The target is a bacterial CENP-V/GFA domain-containing protein: MIVAACHCGSLRLEIDSPPTEITECNCSICRRYGVLWAYYTPDQVRLQAGALTDIYMWDDRSIAFHRCRTCGCVSHWAPVDPGRNRMGINARLMAPEIVAQARVRHLDGANTERYID

The starting binder is a nanobody (VHH): QVQLVETGGGLVQPGGSLRLSCTASGFNVGHNVMNWVRQAPGKGLEWLSGITKEGGETYYADSVKGRFTISRDNAKNTLYLQMNSLQPDDTAVYFCAKGGSMPGGLDESIDGFKYWGQGTQVTVSS

The two are predicted to dock like this:
């Protein structure tokens, strides 16, 4: 069990296991957020009860990007469609040693939607 | 609400040509990797062609390379498939499709496509 938390501490995610891979996506929103995504199924992740987020959706509005309402840290994305069994966690909210031990993969989200490596 | 609607199918003789259209709403075709897929009678889905976002690079399955051309018109929010030199084994329902706008984790295969049109029938028969 590991923790991802925003800077102010009001938004906290408990995650079953550390990521082995994290994704750096170059698409327009991901590069502006500066995030590294770790992927999980929703049942592997627990949001602290009562945590408050703001949401951003773009283009086809298929996913919701969540950020801490207080300090603005982007914490995760969740699918709008309840049938999708995948979510992304901003690994930069994890302890730095967890990030340092994960393989970084580079996704060309700006153009091909394929991993470069 | 995302919607994809294919048109332009029909009956054509071997060696003939058709242009399929896929009109999109609820998203911008220029901001998405867009794909054409077909399903022949009694067969599985076959990926045919794709076009990338900003770069506009095009990709083709070997079975259609040189005969089919993917393109799009961003002003009309429409994807096209020009099909030349059609043969009887090109008979199929043709779909346009895209994945969700999900960062990372997307499969480039058909299994990853979330949004599909209803399809348009192409029949190649003498």
């Amino acid at each position: 069990m590991i923790v991802a938390a925003c800077h102010c501490g009001s938004l906290r995610l408990e995650i079953d296991s550390p990521p082995t891979e994290i994704t750096e996506c170059n698409c327009s929103i991901c590069r502006r957020y500066g995030v590294l995504w770790a992927y999980y199924t929703p049942d592997q992740v627990r949001l602290q009860a009562g945590a408050l987020t703001d949401i951003y959706m773009w283009d086809d509005r298929s996913i919701a990007f969540h950020r801490c309402r207080t300090c603005g840290c982007v914490s995760h994305w969740a699918p709008v469609d309840p049938g999708r069994n995948r979510m992304g966690i901003n690994a930069r909210l994890m302890a730095p040693e967890i990030v340092a031990q994960a393989r970084v993969r580079h996704l060309d989200g700006a153009n091909t939607e394929r991993y470069i490596d | 609400q995302v919607q994809l609607v294919e048109t332009g199918g029909g009956l054509v003789q071997p060696g003939g040509s058709l242009r399929l259209s896929c009109t999109a709403s609820g998203f911008n075709v220029g901001h998405n990797v867009m794909n054409w897929v077909r399903q022949a009678p009694g067969k599985g889905l076959e990926w045919l062609s794709g076009i990338t976002k900003e770069g506009g690079e095009t990709y083709y399955a070997d079975s259609v390379k040189g005969r089919f051309t993917i393109s799009r018109d961003n002003a009309k929010n429409t994807l096209y498939l020009q099909m030349n030199s059609l043969q009887p084994d090109d008979t199929a329902v043709y779909f346009c499709a895209k994945g969700g706008s999900m960062p990372g984790g997307l499969d480039e295969s058909i299994d990853g496509f979330k949004y599909w049109g209803q399809g348009t029938q192409v029949t190649v028969s003498s």

The site has three parts. The target loop carrying W58, D59 and D60 meets the binder's CDR1, and the target loop from G109 to E113 meets mainly CDR2. CDR3 lies against a hydrophobic patch formed by target W37, Y39, I63, F65 and W77, with R84 nearby.

Numbering is sequential along each chain and follows no antibody scheme. Substitutions are always in the binder, each set applied to the best design so far, the parent sequence. All structures and binding effects here are computed predictions, not experimental observations.

## Trial 1

Binder T52 hydrogen-bonds to target N111, M102 rests on target I63, W77 and R84, and K114 also meets R84. What does T52S+M102G+K114D do?

Result: Predicted affinity falls sharply. S52 keeps the threonine's contacts, but G102 hardly reaches the patch, and D114 trades one like-charge neighbor for another, target D60. Losing the hydrophobic side chain probably contributes. The starting design remains the parent sequence.

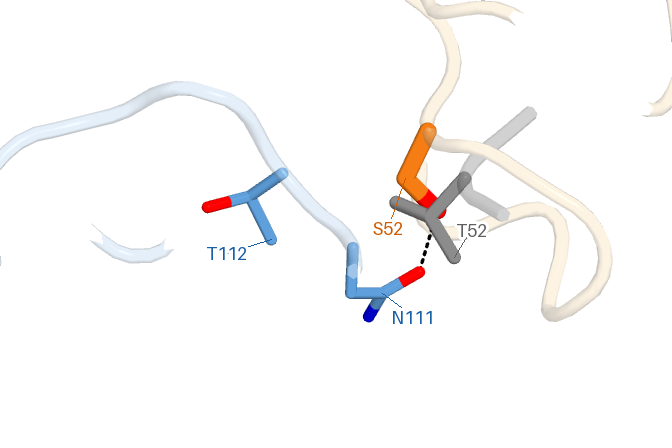
T52S beside target N111 and T112, with the old side chain gray, the new one orange and target residues blue. Throughout, dashed lines are the polar contacts of just the one model drawn; the text follows the consensus of the predictions, so the two can differ.

## Trial 2

Binder H31 touches target W58, the G55 backbone bonds to target N111, and M102 covers the patch. How does H31Y+G55R+M102L fare?

Result: It is predicted to bind better and becomes the parent sequence. Y31 adds contact with target D59, R55 forms a salt bridge with target D108, and L102 stays on target W77 and R84. Broader loop contact with the patch still covered may explain the gain.

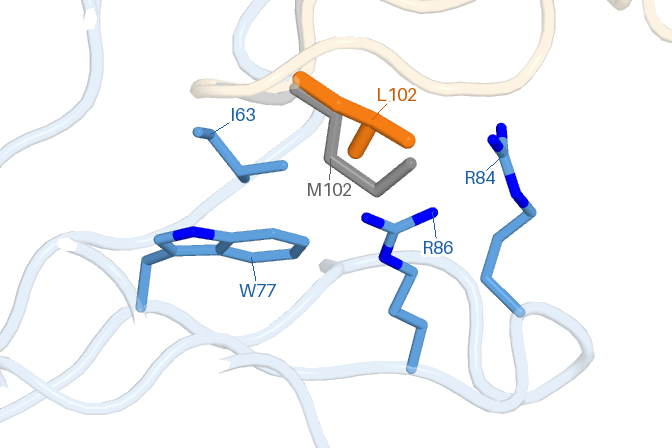
M102L with target I63, W77, R84 and R86.

## Trial 3

Binder K53 and D107 form salt bridges with target E113 and R84 respectively, while G56 grazes target N111. What follows from K53R+G56Q+D107L?

Result: The set is predicted to be deleterious and is dropped. R53 and Q56 preserve the old contacts, but uncharged L107 cannot pair with target R84, a plausible cost.

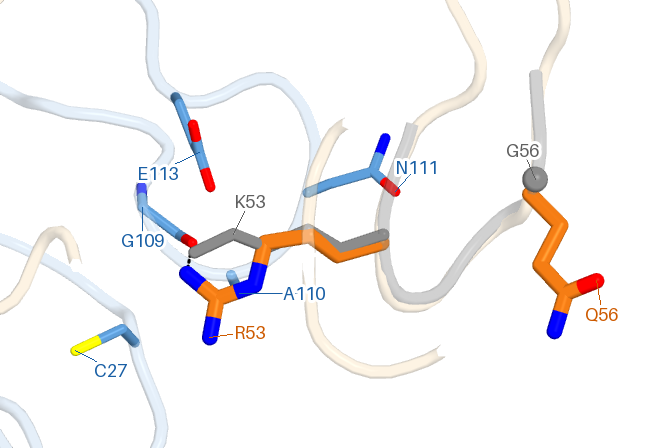
K53R and G56Q with target G109, A110, N111 and E113.

## Trial 4

Binder N28 hydrogen-bonds to target D59, R55 pairs with target D108, and L106 leans on target R86. Where does N28T+R55E+L106E lead?

Result: It is predicted to be neutral, and the parent sequence stays. T28 keeps only the backbone bond. E55 gives up target D108 but adds a hydrogen bond to target N111, and E106 pairs with target R86. Gains and losses may cancel.

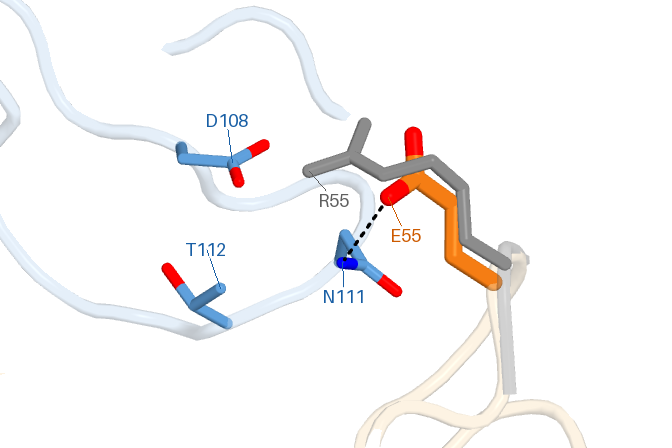
R55E with target D108, N111 and T112.

## Trial 5

Binder G26 skims target D59 and D60, the G104 backbone bonds to target Y39, and E108 touches target R114. What happens with G26P+G104P+E108R?

Result: The variant is predicted to bind far worse and is discarded. It cannot be placed reliably on the target, so its contacts are unknown. Proline restricts the backbone and lacks an amide hydrogen, so either new proline might disrupt a loop shape that glycine allows.

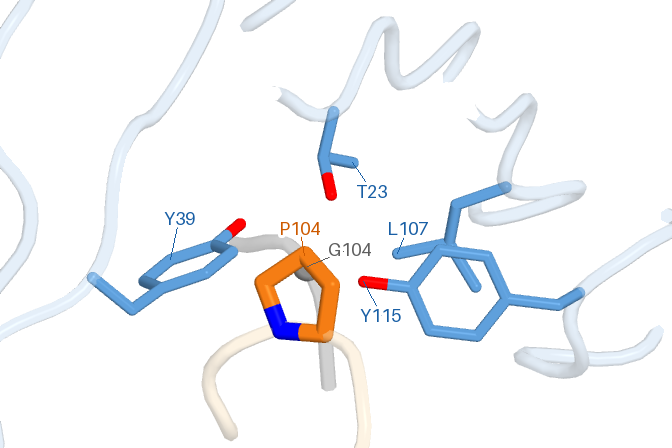
G104P with target T23, Y39, L107 and Y115.

## Trial 6

Binder K53 pairs with target E113, G100 lightly touches target D60, S62 and R84, and L106 meets target R86. How does K53R+G100P+L106F compare?

Result: Predicted affinity falls, and the parent sequence stands. R53 keeps its partners and P100 reaches target I63, but F106 makes only glancing contact. Binder L102 loses target R84, and P103 loses its bond to target Y39, suggesting that CDR3 sits less well.

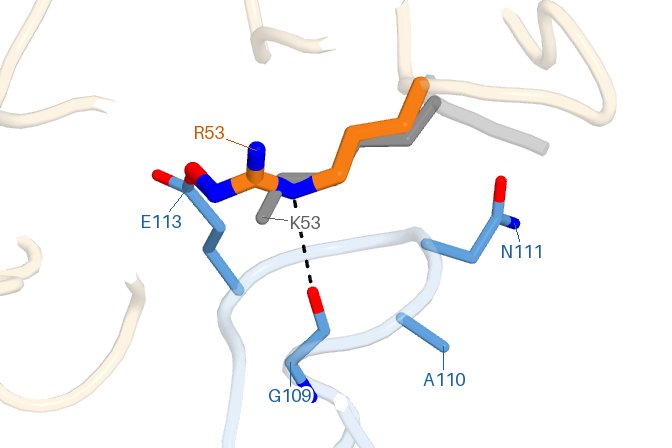
K53R with target G109, A110, N111 and E113.

## Trial 7

Binder G104 bonds to target Y39, G105 brushes target L107 and E113, and K114 pairs with target D81. What does G104Y+G105P+K114R bring?

Result: Predicted affinity rises, and all three substitutions carry forward. Y104 lies against target Y39, W77 and R86, hydrogen-bonding to the arginine. P105 contacts target Y39, L107 and Y115, while binder R114 keeps the salt bridge. The two rings probably cover surface that the glycines leave open.

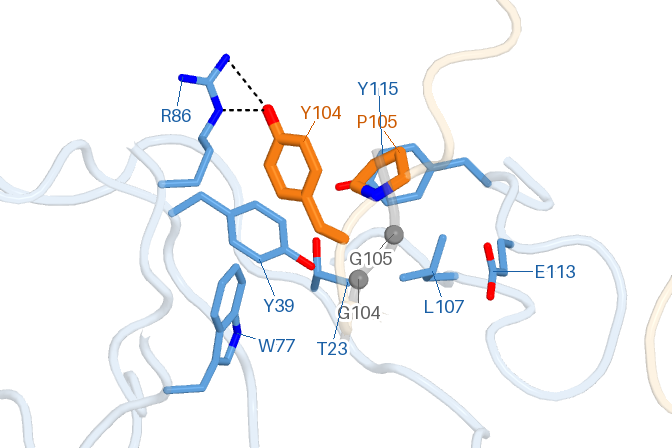
G104Y and G105P with target Y39, W77, R86, L107 and Y115.

## Trial 8

Binder R55 pairs with target D108, Y104 spans target Y39, W77 and R86, and binder R114 pairs with target D81. What if R55G+Y104G+R114K restores the starting residues?

Result: The reversal is predicted to be deleterious and is not kept. K114 retains the salt bridge, G55 keeps only its backbone bond, and G104 scarcely touches the target. Since trial 4 tolerates losing the D108 pairing, the missing tyrosine is the likelier cause, though it is not tested alone.

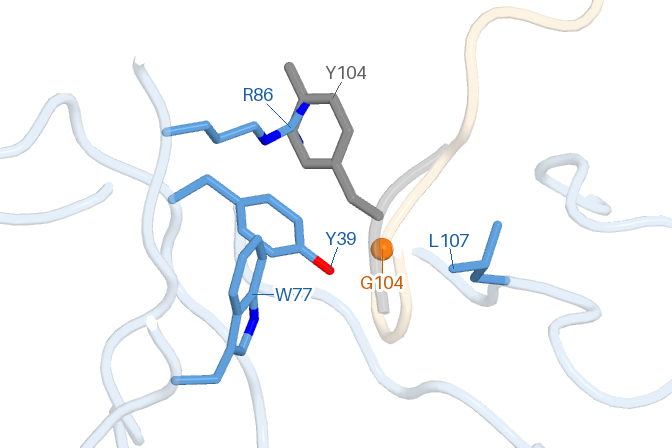
Y104G with target Y39, W77, R86 and L107.

## Trial 9

Binder F27 rests on target D59 and D60, K53 engages target G109, A110, N111 and E113, and G100 makes only light contact. What comes of F27N+K53S+G100Q?

Result: It is predicted to bind much worse and is set aside. The binder shifts, S53 lacks the salt bridge, N27 makes little contact, and binder N28 loses its bonds to target D59. New hydrogen bonds from Q100 to target D60 and R84 apparently cannot offset disruption at both loops.

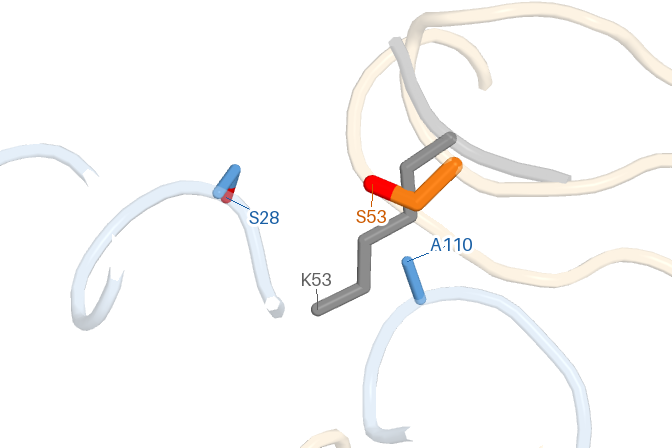
K53S with target S28 and A110, the old binder overlaid on the new pose.

## Trial 10

Binder F27 meets target D59 and D60, the S101 backbone bonds to target S62, and Y104 engages target Y39, W77 and R86. What about F27G+S101H+Y104V?

Result: Predicted affinity falls steeply, leaving the parent sequence unchanged. H101 gains target W58, but G27 hardly touches the aspartates and V104 loses target R86. Binder P103 and P105 also lose aromatic partners. Removing two large rings probably loosens the fit.

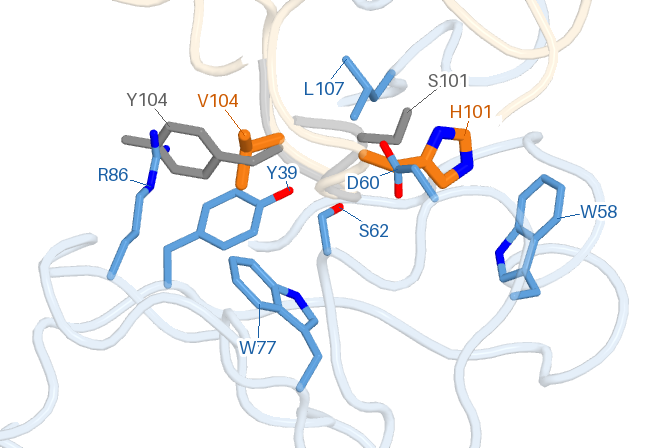
Y104V and S101H with target Y39, W58, S62, W77 and R86.

## Trial 11

Binder F27 lies on target D59 and D60, while T52 and the E54 backbone hydrogen-bond to target N111. How does F27L+T52L+E54G do?

Result: The set is predicted to be strongly deleterious and is rejected. L27 makes faint contact, L52 has no hydroxyl to bond with, and G54 disengages. Binder K53 also loses its hold on target N111, so damage to this polar network is a likely contributor.

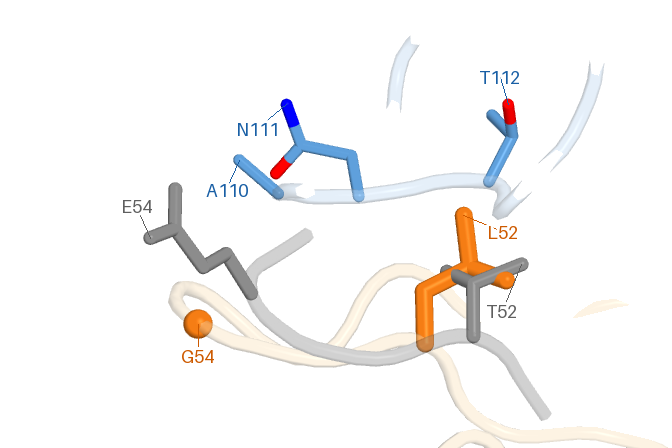
T52L and E54G with target A110, N111 and T112.

## Trial 12

Binder G26 and G100 both graze the target around D60, and L106 meets target E113 through packing and a backbone bond. What is the effect of G26N+G100P+L106P?

Result: It is predicted to be beneficial and becomes the parent sequence. P106 contacts target L107, E113 and Y115, while N26 and P100 offer little direct contact. Binder L102 moves off the patch to target L107, and S101 regains a bond to target D60. The prolines may stabilize a suitable CDR3 shape. G100P also appears in trial 6, so its effect may depend on its neighbors.

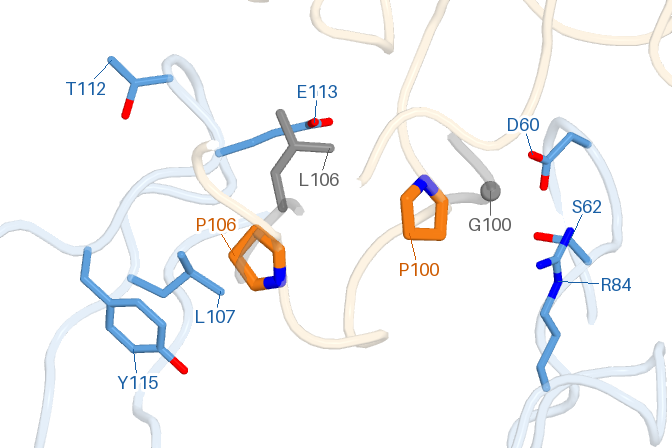
L106P and G100P with target D60, S62, L107, E113 and Y115.

## Trial 13

Binder V33 touches target T112 and E113, E54 meets target A110 and N111, and P105 sits on target Y39, W77 and R86. What does V33N+E54Y+P105D change?

Result: The variant is predicted to bind worse and is dropped. N33 adds hydrogen bonds, and D105 pairs with target R86 but leaves W77. Y54 has no stable contact, and binder T52 loses target N111 and T112. The new polar contacts seem not to repay these losses.

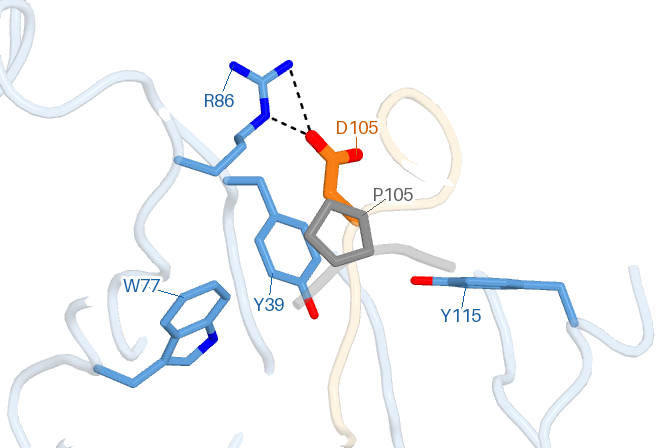
P105D with target Y39, W77, R86 and Y115.

## Trial 14

Binder V33 and T52 hold the target stretch from N111 to E113, while P103 nestles among target W37, I63, F65 and W77. How does V33G+T52N+P103M fare?

Result: Predicted affinity falls greatly, and the parent sequence stays. No reliable arrangement of the complex emerges, so contacts cannot explain the fall. Disturbing two parts of the site together may be responsible.

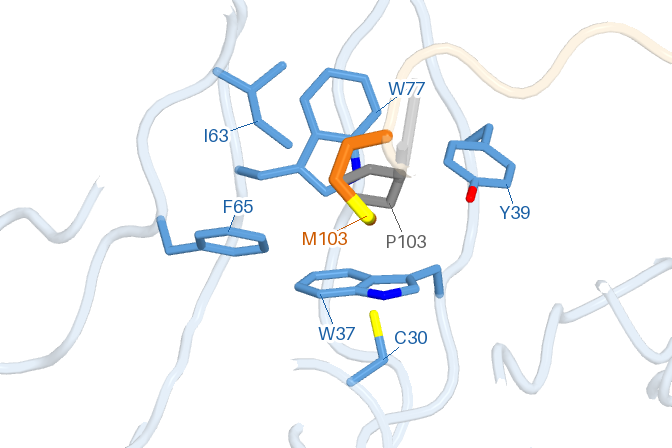
P103M with target W37, Y39, I63, F65 and W77.

## Trial 15

Binder L102 touches target L107, G109 and E113, P103 occupies the patch, and Y104 meets target W77, R84 and R86. Where does L102K+P103L+Y104M lead?

Result: It is predicted to be deleterious and is not adopted. K102 turns to target I63, L103 stays on the patch, and M104 keeps the tyrosine's partners. Binder S101 loses target D60 and P105 loses target W77, hinting that loop shape matters as well as hydrophobicity.

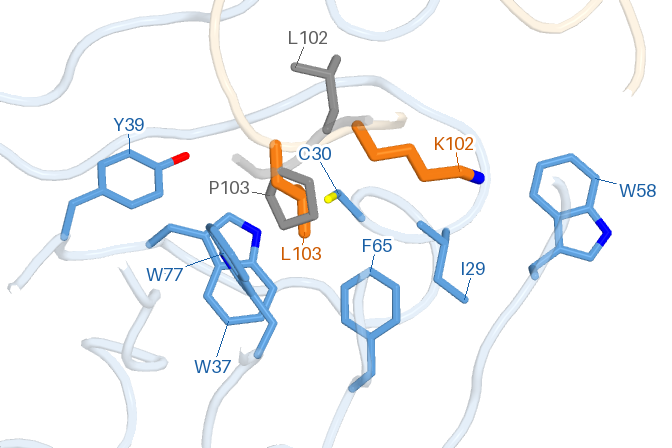
P103L and L102K with target C30, W37, Y39, F65 and W77.

## Trial 16

Binder N32 and S101 hydrogen-bond to target D59 and D60 respectively, and K53 pairs with target E113. What happens with N32Y+K53N+S101F?

Result: The design is predicted to bind far worse and is discarded. The binder shifts, and although Y32 adds contacts, F101 finds no steady partner. N53 lacks the salt bridge and binder R55 loses target D108, so weaker charge pairing may contribute.

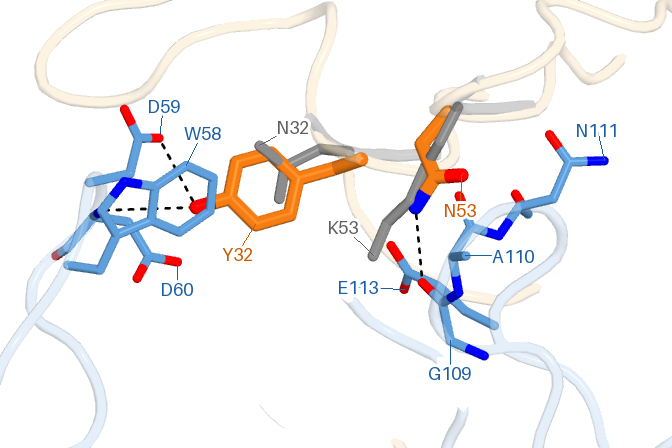
K53N and N32Y with target D59, D60, G109, N111 and E113.

## What the target wants

The best design comes from trial 12 and is predicted to bind far better than the start. It carries G26N+H31Y+G55R+G100P+M102L+G104Y+G105P+L106P+K114R.

Final sequence: QVQLVETGGGLVQPGGSLRLSCTASNFNVGYNVMNWVRQAPGKGLEWLSGITKERGETYYADSVKGRFTISRDNAKNTLYLQMNSLQPDDTAVYFCAKGPSLPYPPDESIDGFRYWGQGTQVTVSS

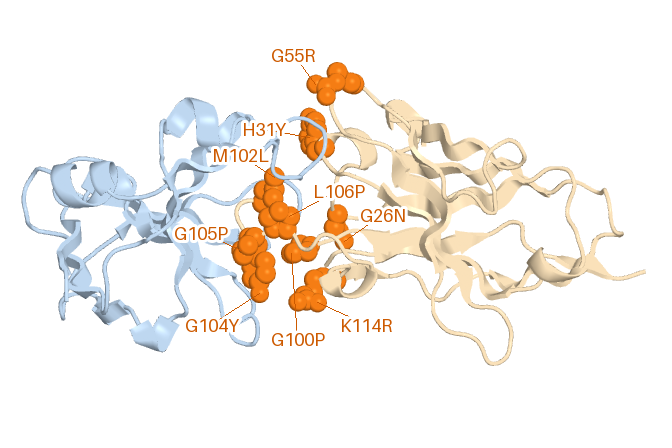
The final complex, with the target pale blue, the binder pale orange and side chains that differ from the start as orange spheres.

Because the substitutions come in groups, preferences at single positions are inferences. On the hydrophobic patch and around target L107, the predictions favor a CDR3 rich in rings: binder P103, Y104, P105 and P106, with a hydrophobic residue at 102. Tyrosine seems to suit 104 by reaching both target W77 and the nearby arginines.

At the target's N111 loop, they favor a small hydroxyl side chain at binder 52, lysine at 53 to pair with target E113, and intact backbone bonds from binder 53 to 55. The charge at 55 appears more negotiable. At the target's acidic D59 loop, they favor aromatic residues at binder 27 and 31 and small hydrogen-bonding ones at 28, 32 and 101.

The predictions disfavor sets that shrink binder F27, replace K53, P103 or Y104, put a bulky ring at 101, or break the bonds to target N111, even when new contacts form elsewhere.